The starting design was a 121-residue nanobody (VHH) that sat against the helices and an adjoining loop region of a YlxR family protein from Actinobaculum suis. All structures and binding effects described here were predicted by a model, and none is an experimental finding.

Target sequence: MNPRTCVGCRAKDEAKNMVRLVLRDHHVLADTRRHMPGRGAWIHGSATCISRALRSGALPRAFRSRVDATPFTATIITNDQ

Starting nanobody: QVQLQESGGGLVQPGGSLRLSCAASGRTFSDDIMSWFRQAPGKEREFVATALSDGGKTFYADSVQGRFTVSRDNAKNTVYLQMNSLKPEDTAVYYCAILAAGPGPHSKAYWGQGTQVTVSS

Co-folded model of the target and the binder:
Amino acid sequence: MNPRTCVGCRAKDEAKNMVRLVLRDHHVLADTRRHMPGRGAWIHGSATCISRALRSGALPRAFRSRVDATPFTATIITNDQ
Amino acid sequence: QVQLQESGGGLVQPGGSLRLSCAASGRTFSDDIMSWFRQAPGKEREFVATALSDGGKTFYADSVQGRFTVSRDNAKNTVYLQMNSLKPEDTAVYYCAILAAGPGPHSKAYWGQGTQVTVSS
Repeated sequence: MNPRTCVGCRAKDEAKNMVRLVLRDHHVLADTRRHMPGRGAWIHGSATCISRALRSGALPRAFRSRVDATPFTATIITNDQ
Repeated sequence: QVQLQESGGGLVQPGGSLRLSCAASGRTFSDDIMSWFRQAPGKEREFVATALSDGGKTFYADSVQGRFTVSRDNAKNTVYLQMNSLKPEDTAVYYCAILAAGPGPHSKAYWGQGTQVTVSS
């Protein structure tokens, strides 16, 4: 298993415990099926890690671009059923 | 145990205003992410607004930016959505959702039952 670093808390963890994020047209999307091409970032789907990433500059740094994080946040909230 | 109840919906004319409330019980919500979603008939549930757990940072869907304001009162375990300059396109059932802070790599989301907002002449 290749550990990944969470962009929220910066801890290393297994990919199975995290959500892959990709950037499309400046929108940060949750790639829940891990099929989307491109640069990926990783985050725990926890309120703490999401809040830290959204309050900091972690997502623009990870993607080296300005970002709209609304789509990934909405997806995590709607899909954790 | 955890329950969310929306209120404040109703019928309003275009250009009008409404204030929705979401009262939460069963846990302390000061560390949670609290959000509003909406669903019009025949459409998918869509994101409206989010209030982060602290500091007052908020995010809005483009369609409501500048017209809607989300806020929270942690002492009352309540999140609000002030909706101004309402349009017929805002007609939907509005849902409160929280992403609950807790141990572990994934937080659980909780949903209210919704409140109807109808914007019509």

Numbering is sequential along each chain, not an antibody scheme. Binder I33, L52, F59 and L99, with framework F37, F47 and W111, covered a largely hydrophobic helical face that included target A47, I50, L54, A74 and I77. CDR3 residues 105–107 followed the target loop at N17 and H44–S46, and CDR2 D54 formed a salt bridge with target R55. Each mutant carried binder substitutions and was compared with the parent, the best design up to then.

The first mutant, L99G, removed a CDR3 side chain that rested against target A47 and I77. It was predicted to be tolerated, though without a gain to carry forward. Glycine hardly reached either residue, but the pose shifted and binder G102 made a backbone hydrogen bond with target G45, which may have offset the loss.

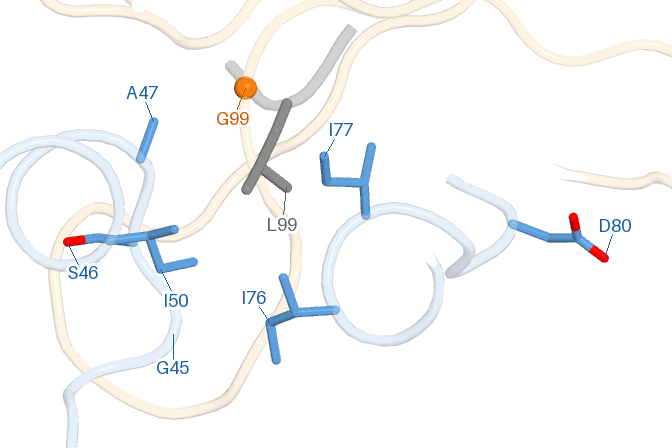
L99G near target A47 and I77, with the old side chain gray, the new one orange and target residues blue. In every panel, a dashed line is a polar contact in that particular model; some don't hold up in repeat predictions, and the text doesn't count them.

L52S+D54W+P105T+S107T altered the CDR2 contacts with target L54 and R55 and both CDR3 residues hydrogen-bonded to target G45. Predicted binding was far weaker, and the mutant could not be placed reliably. Disturbing both regions may have been too much.

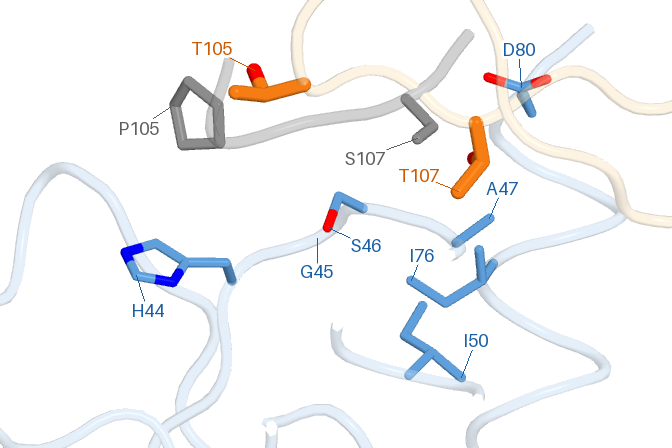
S107T and P105T beside target H44, G45, S46 and A47.

S107L replaced a serine that touched target S46 and hydrogen-bonded to the backbone of G45 and A47. This mutant came out behind in the prediction. Leucine contacted target G45, I76 and D80, but the serine's hydrogen bonds disappeared, as did the bond from binder P105 to target G45. Its bulk probably pushed the loops out of register.

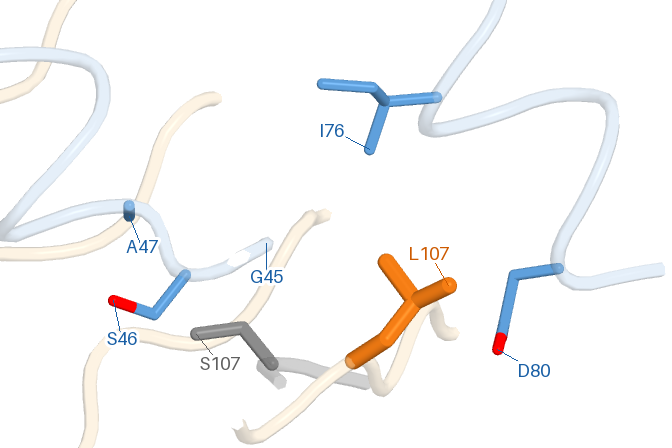
S107L among target G45, S46, A47, I76 and D80.

S53L+L99Y+A101L+A109G changed two peripheral residues, along with L99 on target A47 and I77 and A109 on target I77 and D80. The set was predicted to be very damaging. With no dependable pose, the cause remained unclear.

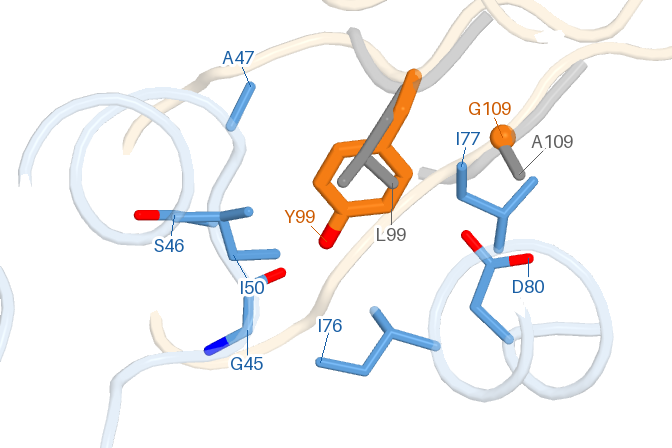
L99Y and A109G laid onto the parent's pose, near target A47, I77 and D80.

A100P put proline at a CDR3 position that only grazed target A47. Predicted binding was essentially unchanged, and the parent was kept. Proline was just as peripheral, and one hydrogen bond gained elsewhere may have helped balance those lost by binder S107 and A109.

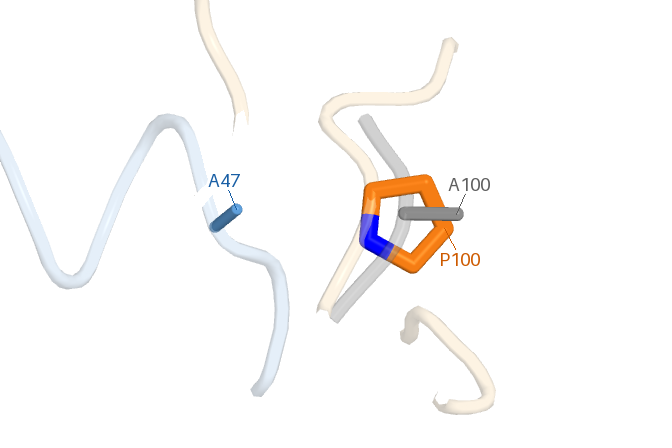
A100P next to target A47.

L52Y+F59D+L99W+A109L replaced two residues covering target L54 and two covering target I77. It fell far behind in the prediction and had no credible pose. A charge and larger side chains at these hydrophobic contacts were plausible causes.

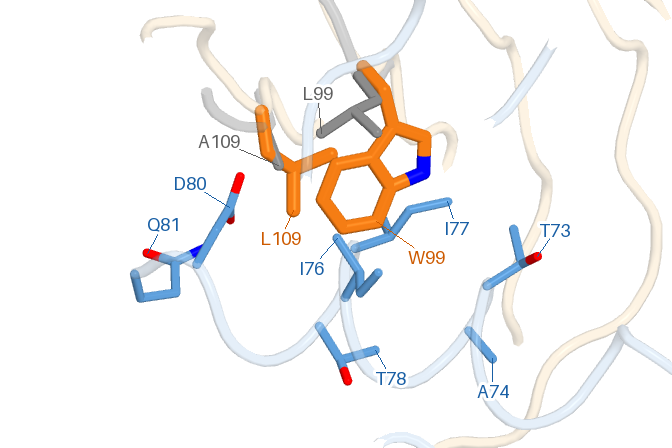
L99W and A109L laid onto the parent's pose, near target I76, I77 and D80.

S107T added a methyl group to the serine lying along target G45–A47. The substitution was predicted to be neutral and was not adopted. Threonine kept the G45 backbone bond and the S46 contact, while binder A100 took over bonding to target A47. A small polar residue apparently fitted where leucine had not.

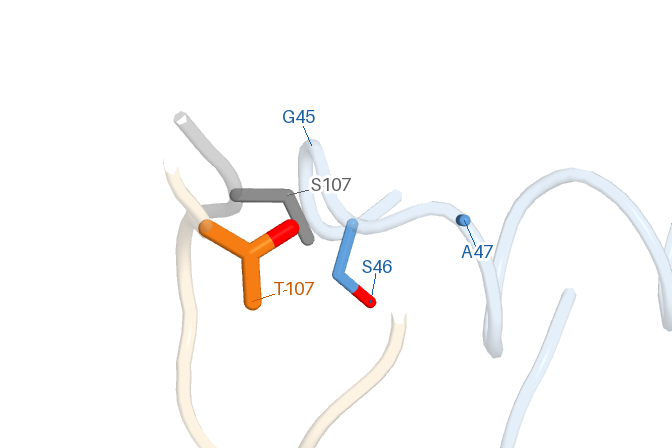
S107T alongside target G45, S46 and A47.

D31G+G104S+S107T+A109M combined that substitution with changes at two marginal positions and at A109, which touched target I77 and D80. Predicted binding was much weaker, with no well-defined pose. Since S107T alone was tolerated, the other substitutions or the combination were probably responsible.

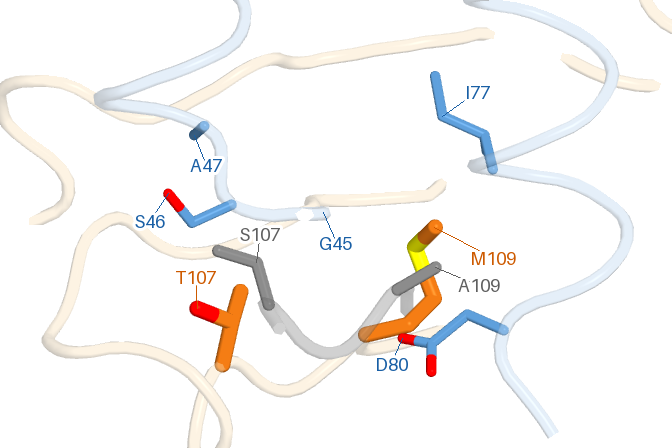
S107T and A109M near target G45–A47, I77 and D80.

L52P+A97P+H106G+S107G placed prolines at positions near target L54 and I77, and glycines where CDR3 hydrogen-bonded to target N17, G45 and A47. It was predicted to diminish binding sharply. The pose was uncertain, perhaps because the backbone was both strained and loosened.

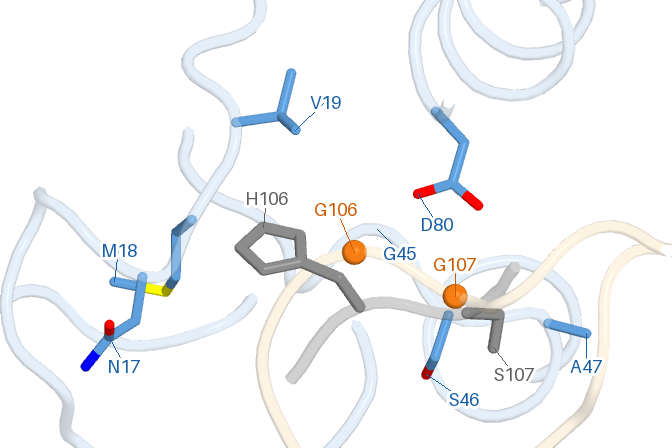
S107G and H106G by target N17, M18, V19 and G45–A47.

S35F+L52F+L99I+A101W put aromatics at two positions skirting target I77 and A47 and at L52 on target L54 and R55, and reshaped L99 between target A47 and I77. The prediction put it far behind the parent. No trustworthy pose emerged, possibly because of crowding.

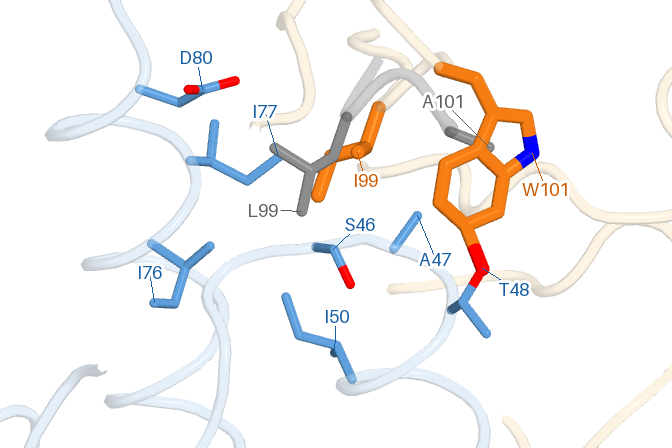
L99I and A101W near target A47, T48, I50 and I77.

S35R+F59R+L99A+K108H introduced arginines near target I77 and L54, trimmed the leucine on target A47 and I77, and replaced a lysine that brushed target D80. Predicted binding was again far weaker, and placement was unreliable. Long cationic side chains may have suited the hydrophobic face poorly.

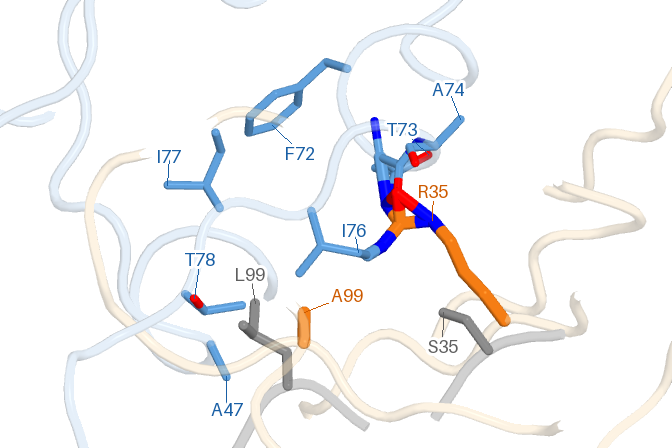
L99A and S35R facing target A47, T73, I76 and I77.

L99W+A100F+P105Q+A109F enlarged three CDR3 residues around target A47, I77 and D80 and replaced the proline on target N17, H44 and G45. These substitutions were predicted to be severely damaging together. No convincing pose was found, and three new aromatics may have overfilled the space.

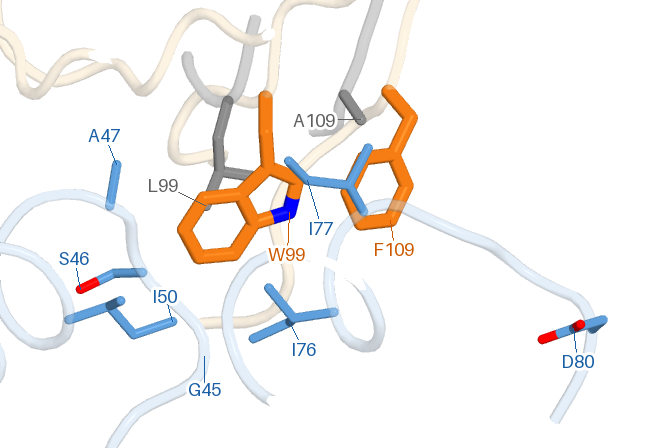
L99W and A109F near target A47, I76, I77 and D80.

K57I replaced a CDR2 lysine that made only glancing contact with target L54 and R55. It was predicted to boost binding and became the parent. Isoleucine lay against target R55, binder S53 gained a hydrogen bond to that arginine, and binder I33 and F59 reached target I76 and A69. The gain probably came from replacing a like charge beside R55 with a surface that could cover its aliphatic stem.

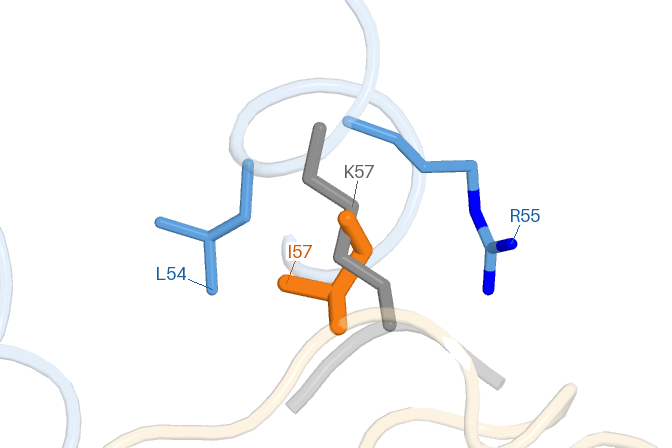
K57I beside target L54 and R55.

D31N+I98L+A101Q+S107Y changed three residues at the fringe of target A47, T48 and I77, plus the serine on target G45–A47. It came out far behind in the prediction, without a reliable pose. Tyrosine at 107 was a suspect, given the leucine result, but was not tested alone.

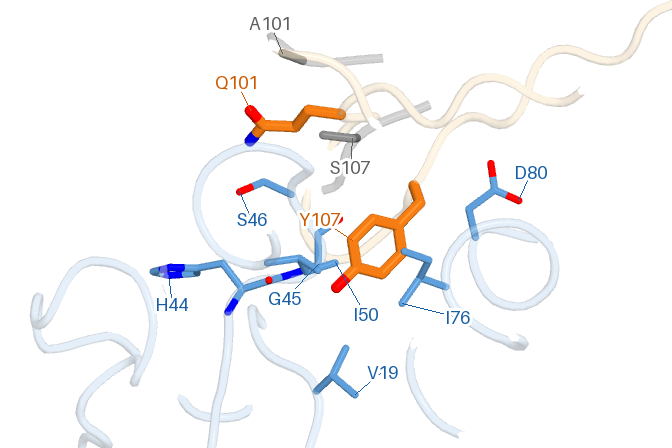
S107Y and A101Q laid onto the parent's pose, near target H44, G45, S46 and I76.

H106F replaced a CDR3 histidine that rested on target N17. This was predicted to be advantageous and was carried forward with K57I. Phenylalanine kept that contact and added target M18 and G45, suggesting that a larger, nonpolar ring covered this patch better.

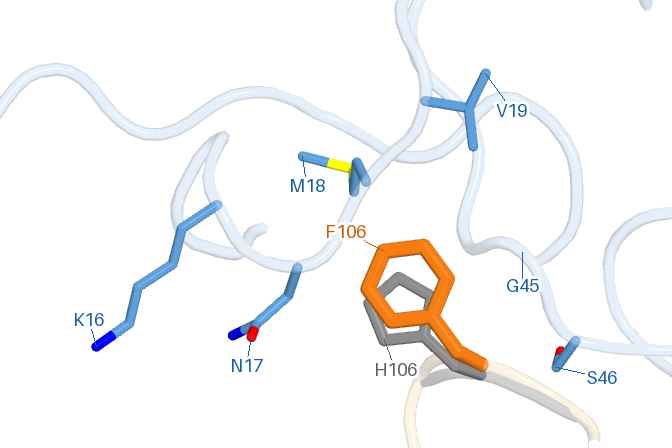
H106F against target N17, M18, V19 and G45.

L52V+S53G+F59I+S107R shrank two residues on target L54, removed the serine bonded to target R55, and enlarged the one on target G45–A47. Predicted binding was far weaker. Valine moved to target S51, the S53 hydrogen bond vanished, and isoleucine retained only target T70 of the phenylalanine's contacts. Arginine kept the G45 backbone bond, so thinner CDR2 coverage was a likely contributor.

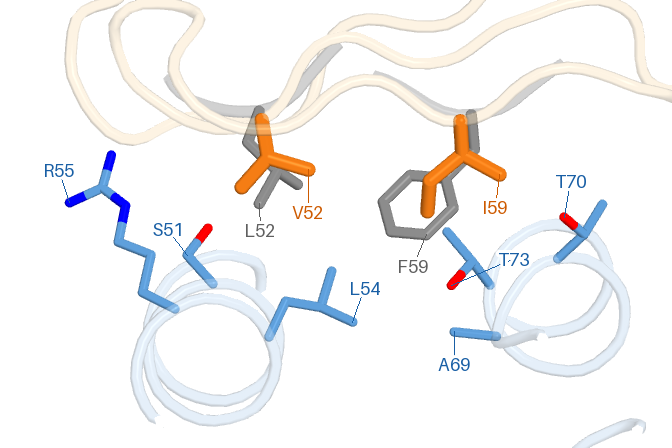
F59I and L52V near target S51, L54, R55 and T70.

G104L added a side chain to a CDR3 glycine that lightly touched target S46. It was predicted to diminish binding. Leucine reached target H44, but binder P105 lost the backbone hydrogen bond it made to target S46 in the parent. The loop may have needed glycine's flexibility.

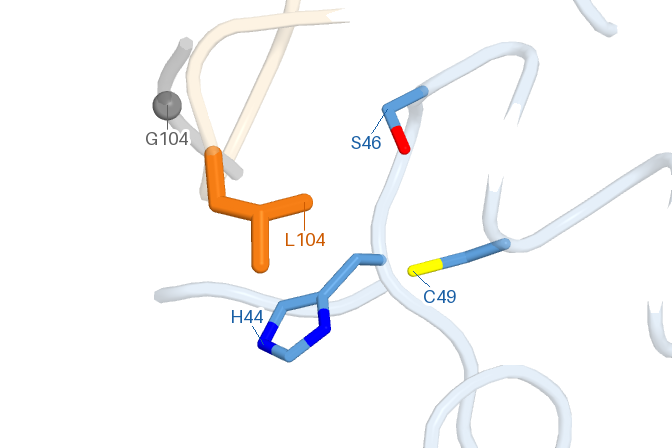
G104L near target H44, S46 and C49.

S35E+D54E+I57L+F106W changed the serine at the edge of target I77, both the aspartate and the isoleucine on target R55, and the ring on target N17, M18 and G45. The mutant came out ahead in the prediction and became the parent. Binder E35 contacted target I76 and I77, L57 covered both L54 and R55, and W106 extended to V19. Binder E54 touched R55 but no longer formed the salt bridge. Broader packing probably explained the gain, though no substitution could be credited individually.

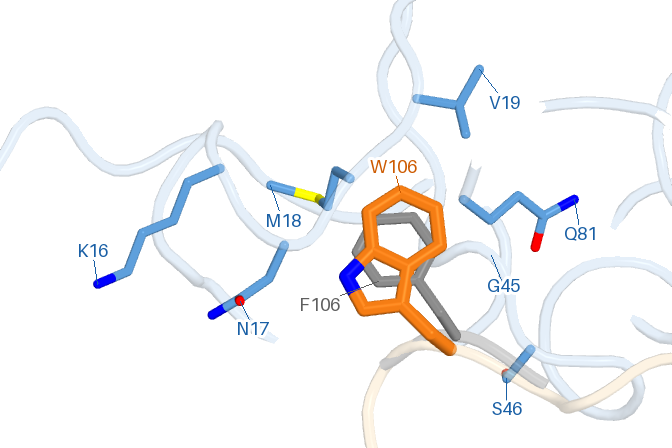
F106W beside target N17, M18, V19 and G45.

L57R replaced the leucine covering target L54 and R55. It was predicted to be strongly damaging. Arginine hydrogen-bonded to the backbone of target L54 but gave up the packing, and binder I33 and E35 lost target I76. As with the original lysine, a positive charge beside R55 seemed unfavorable.

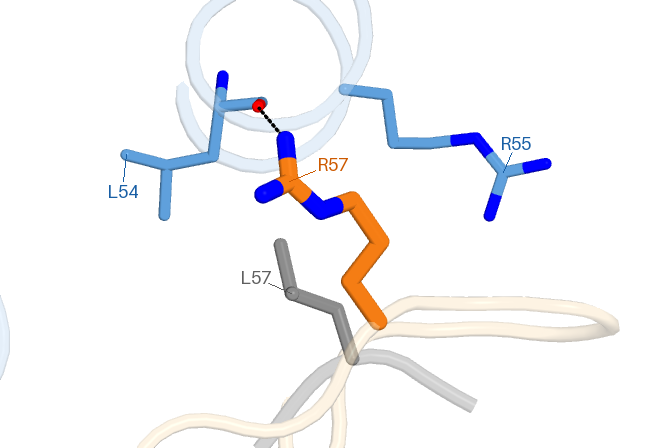
L57R next to target L54 and R55.

The best design overall carried S35E+D54E+K57L+H106W relative to the start. Its predicted binding was far stronger, and its interface was modelled with confidence.

Final nanobody: QVQLQESGGGLVQPGGSLRLSCAASGRTFSDDIMEWFRQAPGKEREFVATALSEGGLTFYADSVQGRFTVSRDNAKNTVYLQMNSLKPEDTAVYYCAILAAGPGPWSKAYWGQGTQVTVSS

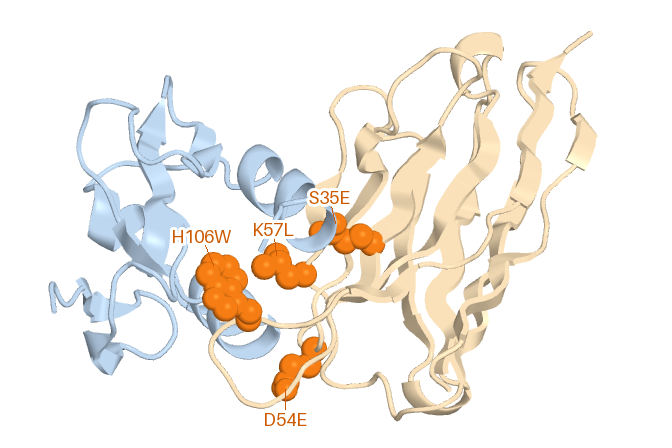
The final complex, with the target pale blue, the binder pale orange and side chains that differ from the start as orange spheres.

The predictions favored an aliphatic residue at binder position 57, over target L54 and R55, and a large aromatic at 106, over target N17, M18 and G45. These were the two positions where single substitutions improved predicted binding. Binder I33, F37, F47, L52, F59, L99 and W111 supplied the hydrophobic cover for the helices, although L99 could be removed with a shift in pose. Glutamates at 35 and 54 were accommodated, but their separate value was unknown.

Along target G45–A47, the predictions favored preserving the CDR3 backbone hydrogen bonds, with G104, P105 and a small polar residue at 107. They argued against positive charge at 57, against leucine at 104 or 107, and against changing several established contacts at once, especially around target L54 and I77.